Substitutions in a nanobody against a Nitunavirus SRCR domain-containing protein

The target was an SRCR domain-containing protein from Nitunavirus, possibly just one domain of it. Its site lay on helices and mixed aromatic and aliphatic side chains with charged ones. All structures and outcomes here were computed with a structural model and remain unverified predictions.

Target sequence: MDKLKEIEIIKVAMFNYLTNQEETLRLLQESGKDASGLIEWRRDTADVYSKVCEKYWNLKWQRDEESEEDTV

Starting nanobody (VHH, 124 residues): QVQLQESGGGLVQAGESLRLSCAASGGLFSIAAMGWFRQAPGKEREFVASIRWYGDTTYAMDFVKGRFTISRDNSKNTLYLQMNSLKPEDTAVYYCAASSGSRLTRREEDYDYWGQGTQVTVSS

Co-folded model of the target and the binder:
Amino acid sequence: MDKLKEIEIIKVAMFNYLTNQEETLRLLQESGKDASGLIEWRRDTADVYSKVCEKYWNLKWQRDEESEEDTV
Amino acid sequence: QVQLQESGGGLVQAGESLRLSCAASGGLFSIAAMGWFRQAPGKEREFVASIRWYGDTTYAMDFVKGRFTISRDNSKNTLYLQMNSLKPEDTAVYYCAASSGSRLTRREEDYDYWGQGTQVTVSS
């Protein structure tokens, strides 16, 4: 399987997962239930998603992963 | 294909506030970060602020820190720019931009998708 395609599939799956977590979080908070564990887990998941997105972007545009000039 | 549409621009007096919106539609799974740029008359387009689509990380230029706040509402697929204490030098066309990468960047060439812009005019 093409590496770019593989990362794209993972990226899309994580996008959908984060979207579902956001909906679950909203429902918990609206019902007054404790959401602290999901908030932390979602934060960690978003950090992983960011790494997957960066790999995807670097491969898609054929850029050096460590170029940090003008970036965060 | 991702489409971006800005709104909320207009004419205001110095010291007033505006909130810009950018609605995103289409292949939203292609978006990992979004940002705002602006272009004043006769000047180059310049970076204002950016935000990761998931997570809390933001990046903003010094000239807007404390006055402008970037935020998003993923349930509405909308990016916001809250602009407070507006000055005549903030007069510009404001552009929404999106990237499929998560690294927050000032470079225009790193943004894959662009809106048409919304005019903000601040009178003294």
């Amino acid at each position: 399987m093409d590496k770019l395609k593989e990362i794209e599939i993972i990226k899309v799956a994580m996008f959908n997962y984060l979207t579902n977590q956001e909906e679950t979080l909203r429902l918990l908070q609206e019902s007054g239930k404790d959401a602290s564990g999901l908030i932390e887990w979602r934060r960690d998941t978003a950090d992983v998603y960011s790494k997957v997105c960066e790999k995807y972007w670097n491969l898609k545009w054929q850029r050096d992963e460590e170029s940090e000039e003008d970036t965060v | 294909q991702v489409q971006l549409q800005e709104s909320g621009g207009g004419l205001v007096q110095a010291g007033e506030s505006l909130r810009l919106s950018c609605a995103a539609s289409g292949g939203l799974f292609s978006i990992a970060a979004m940002g705002w740029f602006r272009q004043a008359p006769g000047k180059e387009r310049e970076f204002v602020a950016s935000i990761r689509w998931y997570g809390d990380t933001t990046y903003a230029m010094d000239f807007v820190k404390g006055r402008f706040t970037i935020s998003r509402d993923n349930s509405k697929n909308t990016l916001y720019l809250q602009m407070n204490s507006l000055k005549p030098e903030d007069t510009a066309v404001y552009y929404c931009a999106a990237s499929s990468g998560s690294r927050l960047t000032r470079r225009e060439e790193d943004y894959d998708y662009w809106g048409q812009g919304t005019q903000v005019t601040v009178s003294s």

Numbering runs sequentially along each chain and follows no antibody scheme. Each trial was compared with the parent sequence, meaning the best design up to that point. Substitutions always refer to the binder.

Trial 1. Ala32Ser + Arg103Met. In CDR1, Ala32 rested against target Cys53. In CDR3, Arg103 touched target Thr71 and held Glu54 through a salt bridge and a backbone hydrogen bond. In this variant, the predicted interaction with the target was greatly weakened. No reliable pose emerged. Methionine cannot form the salt bridge and serine makes a nonpolar contact more polar, so either could have been responsible.

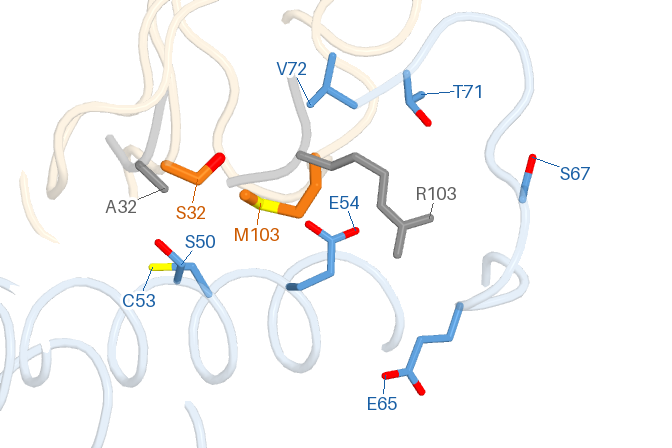
Ala32Ser + Arg103Met laid onto the parent's pose near target Cys53, Glu54 and Thr71, with old side chains gray, new ones orange and target residues blue. Only one of the repeated predictions is pictured each time, with dashes for its possible hydrogen bonds; the description keeps to bonds found in a majority of the models.

Trial 2. Leu104Tyr + Arg107His. Both sat in CDR3, where Leu104 packed against target Val72, their backbones hydrogen bonded, and Arg107 touched target Asp70. For this pair, predicted binding was far lower. The model could not place the binder with confidence. Tyrosine may have been too bulky, or histidine a poorer neighbor for an acid.

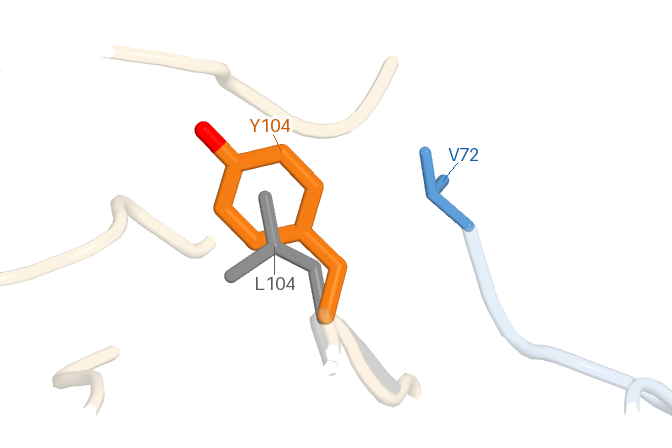
Leu104Tyr overlaid on the parent's pose beside target Val72.

Trial 3. Ser30Thr + Gly55Val. Ser30 in CDR1 grazed target Lys11, and Gly55 in CDR2 grazed target Ala46. Honestly, the mutant looked like a large step backward in the model. It had no dependable pose, which such faint contacts did not explain. Both new residues branch at the beta carbon and might have restricted their loops.

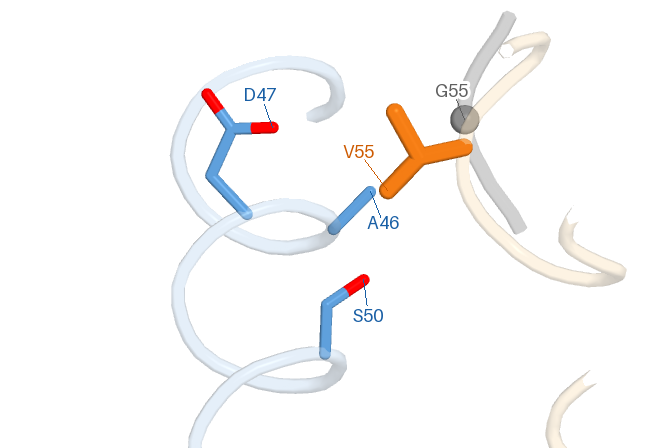
Gly55Val overlaid on the parent's pose near target Ala46, Asp47 and Ser50.

Trial 4. Phe29Trp + Tyr54Phe. Phe29 in CDR1 lay against target Val12 and Phe15, with a backbone hydrogen bond to Lys11. Tyr54 in CDR2 contacted target Phe15, Leu18, Arg42 and Tyr49 and hydrogen bonded to Thr19. The predicted interaction was strengthened. Trp29 kept the old contacts, added packing on target Glu8, Lys11 and Tyr56, and made a backbone hydrogen bond to Tyr49. Phe54 stayed on Phe15, Leu18 and Tyr49, and binder Trp53 also reached Phe15. Broader aromatic packing probably outweighed the loss of the Thr19 bond and of several contacts with target Thr71 and Val72. Both substitutions were carried forward, their separate contributions unknown.

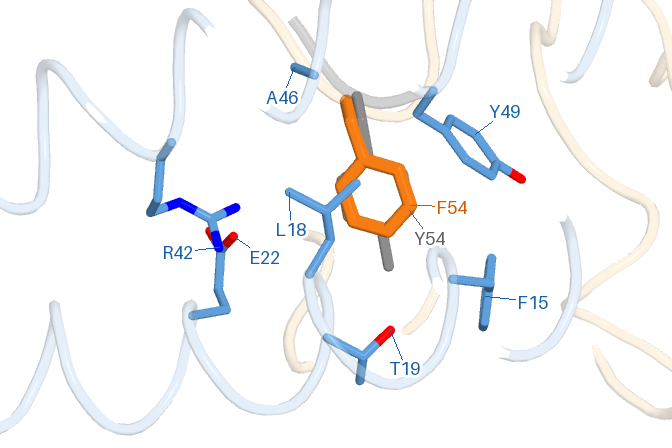
Tyr54Phe among target Phe15, Leu18, Thr19, Arg42 and Tyr49.

Trial 5. Ser102Thr. Ser102 in CDR3 nestled against target Ser50, hydrogen bonded to its backbone, and bonded to Glu54 through both side chain and backbone. For Ser102Thr, predicted binding was lower. Thr102 touched Ser50 and Cys53 but made none of those bonds, and binder Arg103 lost its backbone bond to Glu54. The position seemed too tight for even an extra methyl group.

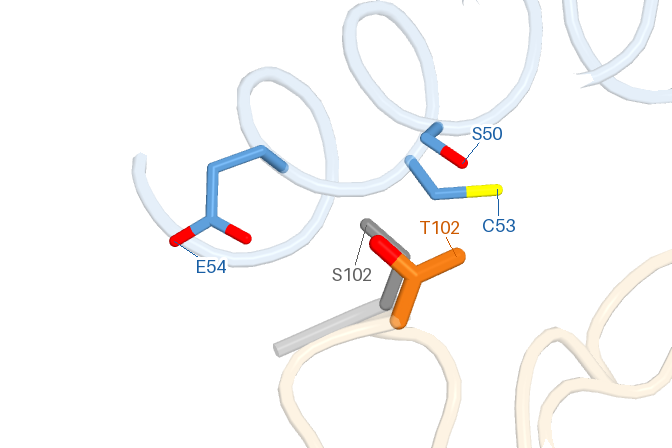
Ser102Thr beside target Ser50, Cys53 and Glu54.

Trial 6. Arg52Asn + Ser102Arg. Arg52 in CDR2 only brushed target Ser50, while Ser102 bonded to Ser50 and Glu54. The modelled mutant looked like a major step backward. No convincing pose was found. Arginine probably overfilled the space at 102, although a cost from Asn52 could not be excluded.

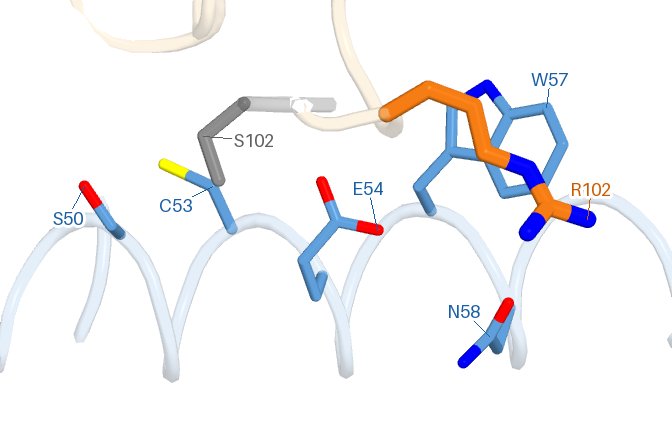
Ser102Arg overlaid on the parent's pose near target Ser50, Glu54 and Trp57.

Trial 7. Ser30Glu. Ser30 had only marginal contact with target Lys11. In the Ser30Glu variant, the predicted interaction was strengthened. Glu30 made a backbone hydrogen bond to Lys11. That bond needs no particular side chain, so it explained the gain only partly; an acid may also have suited the neighborhood of target Lys11 and Lys60. Glu30 joined the parent sequence.

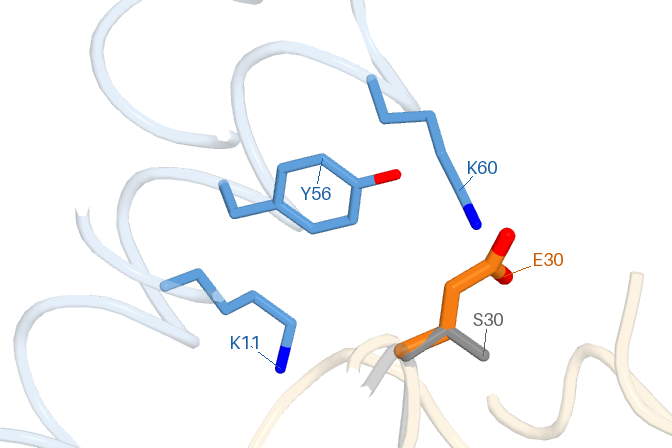
Ser30Glu with target Lys11, Tyr56 and Lys60.

Trial 8. Asp110Tyr + Asp112Asn. In the parent's CDR3, Asp110 scarcely reached target Trp57, and Asp112 formed a salt bridge with target Lys60. For this pair, predicted binding was higher. Tyr110 packed against Trp57, made a backbone hydrogen bond to it and also bonded to target Glu54. Asn112 gave up the salt bridge but packed against and hydrogen bonded to target Trp61. Elsewhere, binder Glu30 bonded to target Tyr56, while framework Arg72 and Asn74 gained a salt bridge and a hydrogen bond, respectively, with target Glu22. Neutral side chains probably suited the two tryptophans better than acids did. Both substitutions were kept.

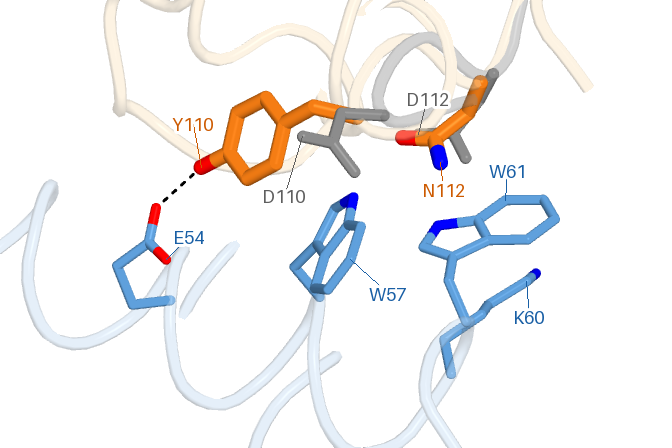
Asp110Tyr + Asp112Asn with target Glu54, Trp57, Lys60 and Trp61.

Trial 9. Gly55Arg + Gly101Ser. Gly55 now skimmed target Arg42, and Gly101 in CDR3 skimmed target Cys53, Glu54 and Trp57. Honestly, the mutant looked like a wash in the prediction. Arg55 touched target Ala46 and formed a salt bridge with Asp47, but pressed against the like-charged Arg43. Ser101 bonded to Glu54 and touched Trp57. The framework bonds to Glu22 and binder Ser100's backbone bond to Lys11 disappeared, so gains and losses may have cancelled. The parent sequence was retained.

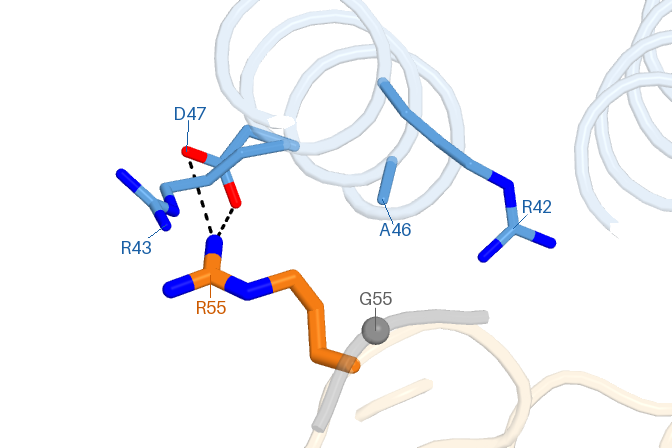
Gly55Arg, from the double variant, near target Arg42, Arg43, Ala46 and Asp47.

Trial 10. Gly55Arg. This time the glycine at the edge of target Arg42 was replaced alone. The predicted interaction was preserved. Arg55 again touched Arg43 and Ala46 and paired with Asp47, while binder Arg72 again lost its salt bridge to Glu22. One ion pair had apparently been traded for another, and the substitution was not adopted.

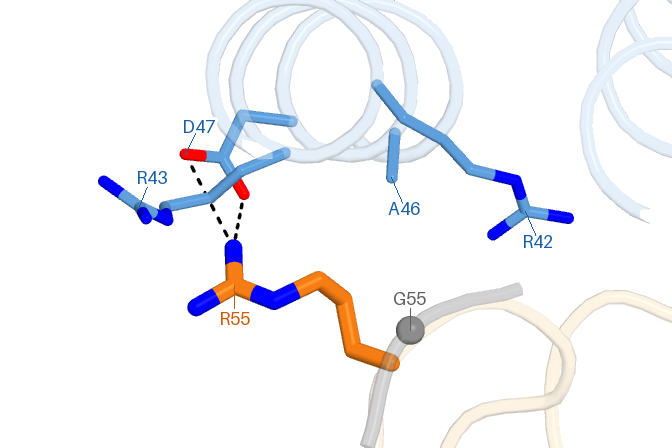
Gly55Arg alone near target Arg42, Arg43, Ala46 and Asp47.

Trial 11. Glu30Gln + Asp56Asn. By now Glu30 had a backbone bond to target Lys11, packing and a hydrogen bond with Tyr56, and a salt bridge with Lys60. Asp56 in CDR2 had no stable target contact. For this pair, predicted binding was steady. Gln30 only grazed Lys11, Asn56 stayed unengaged, and binder Ile31 lost its backbone bond to target Tyr49. The contacts did not explain why so much loss cost so little, but the charge at 30 seemed dispensable here. Neither substitution was kept.

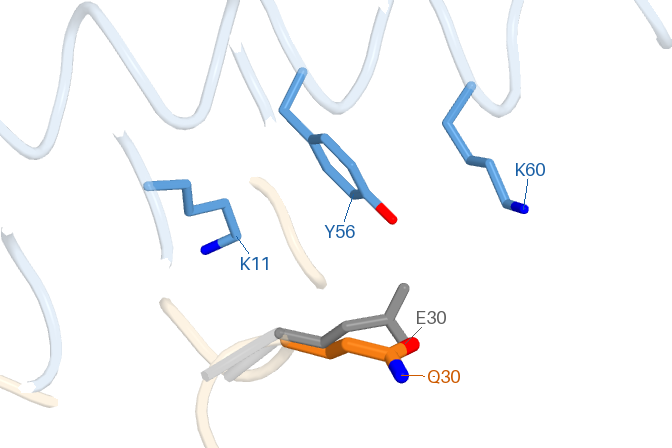
Glu30Gln with target Lys11, Tyr56 and Lys60.

Trial 12. Ile31Gln + Ser102Phe. Ile31 in CDR1 bonded through its backbone to target Tyr49, and Ser102 bonded to Ser50 and Glu54. In the model, this mutant looked like a step backward. Gln31 merely brushed target Phe15 and Tyr49. Phe102 packed against Tyr49, Ser50 and Cys53 and kept the backbone bond to Glu54, but lost the bond to Ser50. The added packing apparently did not repay the hydrogen bonds lost at the two positions.

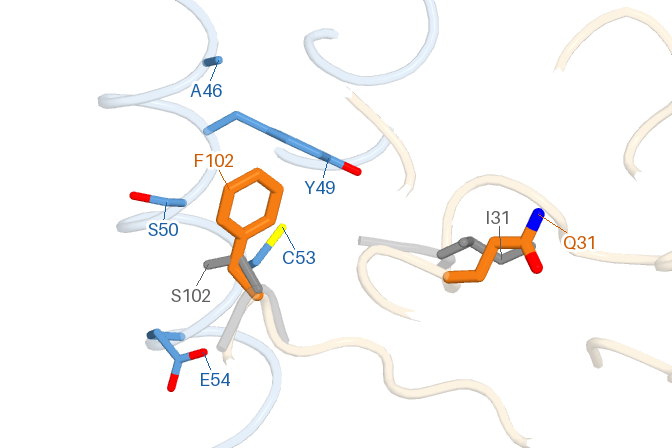
Ile31Gln + Ser102Phe near target Tyr49, Ser50, Cys53 and Glu54.

Trial 13. Glu30Gly + Phe54Tyr. Glu30 engaged target Lys11, Tyr56 and Lys60, and Phe54 lay against target Phe15, Leu18, Thr19 and Tyr49. The predicted interaction was weakened. Gly30 hardly reached Lys11. Tyr54 hydrogen bonded to Thr19 and the Phe15 backbone, but the binder's Ile31, Arg72 and Tyr113 lost their links to target Tyr49, Glu22 and Trp61, respectively. Since Gln30 had shed the same position-30 contacts harmlessly, glycine's flexibility or a shift caused by the tyrosine hydroxyl seemed likelier causes.

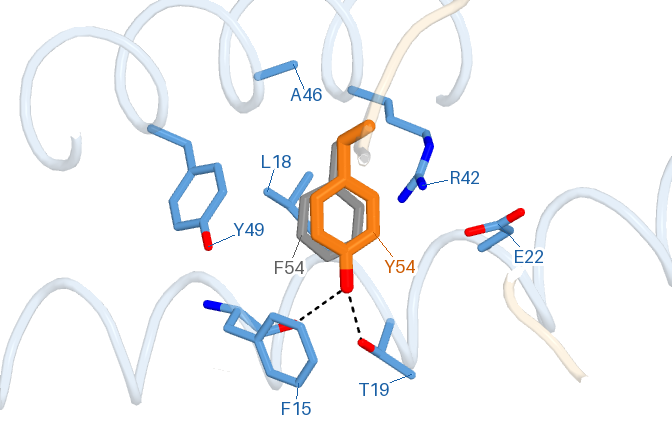
Phe54Tyr among target Phe15, Leu18, Thr19, Glu22 and Tyr49.

Trial 14. Asp56Gln. Asp56 made no lasting contact with the target. For Asp56Gln, predicted binding was essentially unchanged. Gln56 made none either, so this position probably lay outside the working interface. The parent sequence stood.

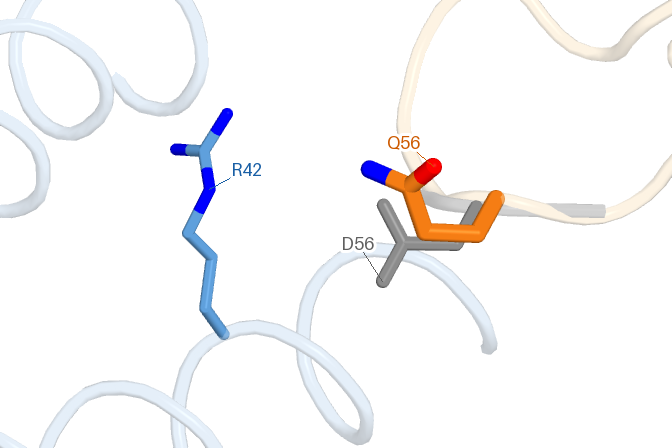
Asp56Gln shown with target Arg42.

Trial 15. Ser102Gln + Asn112Trp. Ser102 bonded to target Ser50 and Glu54, while Asn112 touched and bonded to target Trp61. Honestly, the computed result looked like a step backward. Gln102 kept only its packing against Ser50, and Trp112 lay against target Trp57 and Lys60 instead of Trp61. Binder Ser100 and Tyr113 lost Trp61 too. Either larger side chain could have displaced CDR3 from its hydrogen-bonding partners.

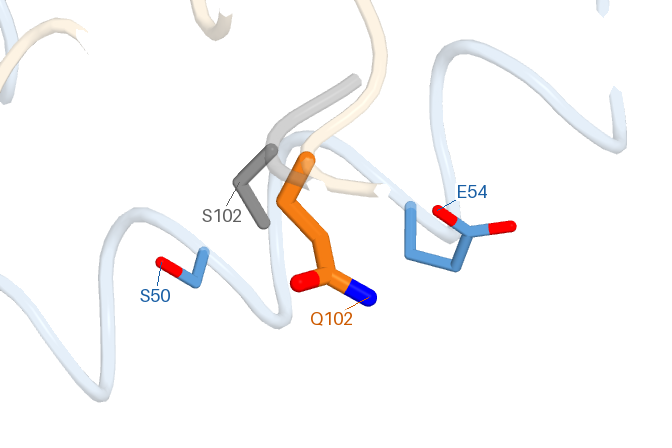
Ser102Gln beside target Ser50 and Glu54.

Trial 16. Trp29Phe + Tyr110Asp. Trp29 covered target Glu8, Lys11, Val12, Phe15 and Tyr56, and Tyr110 engaged target Glu54 and Trp57. In this variant, the predicted interaction was greatly weakened. The model found no trustworthy pose. The starting design had held a pose with both Phe29 and Asp110, so the later interface had probably come to depend on one or both of the larger rings.

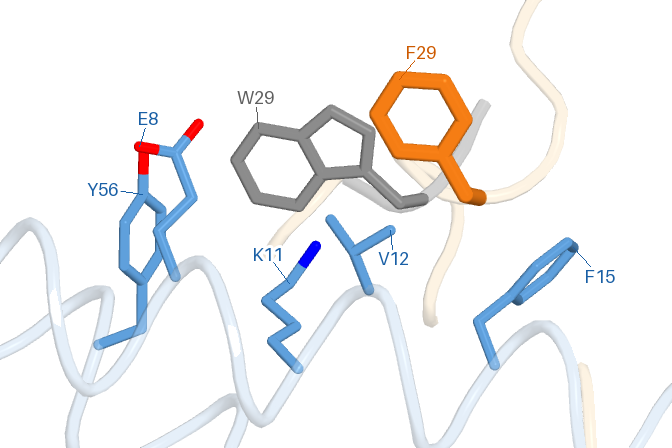
Trp29Phe overlaid on the parent's pose near target Glu8, Lys11, Val12, Phe15 and Tyr56.

The best design was the one from trial 8, carrying Phe29Trp + Ser30Glu + Tyr54Phe + Asp110Tyr + Asp112Asn. It was predicted to be far better than the start, with moderate confidence in its interface.

Final sequence: QVQLQESGGGLVQAGESLRLSCAASGGLWEIAAMGWFRQAPGKEREFVASIRWFGDTTYAMDFVKGRFTISRDNSKNTLYLQMNSLKPEDTAVYYCAASSGSRLTRREEYYNYWGQGTQVTVSS

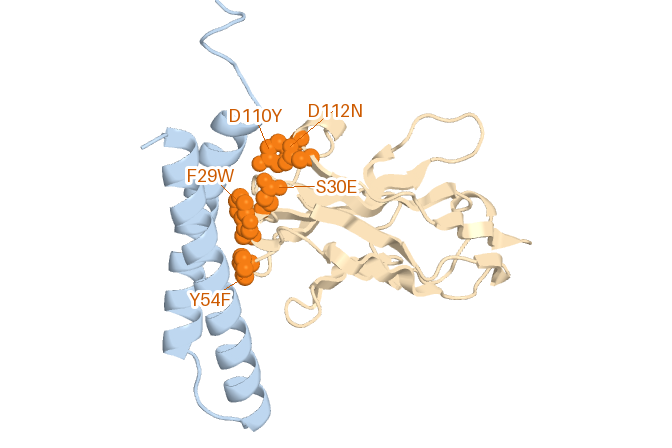
The final complex, with the target pale blue, the binder pale orange and side chains that differ from the start as orange spheres.

For this target, the predictions favored aromatic cover of the patch around Val12, Phe15, Leu18 and Tyr49, supplied by binder Trp29, Trp53 and Phe54. At the target's Trp57 and Trp61, they favored an aromatic hydrogen-bond donor at binder position 110 and a compact neutral amide at 112. These choices were tested in pairs, so individual credit remained uncertain. Between the two patches, the favored design set a small Ala32 against target Cys53, with Ser102 bonding to Ser50 and a positive Arg103 pairing with Glu54. At binder position 30, glutamate was preferred to serine, although glutamine appeared tolerable.

The clearest thing to avoid was a larger residue at binder position 102, where every variant fared worse, including threonine alone. Removing the rings at 29 and 110 together was also strongly disfavored. Polar swaps at 56 and an added salt bridge from 55 brought no predicted gain, and new contacts tended not to help when established ones were lost in exchange.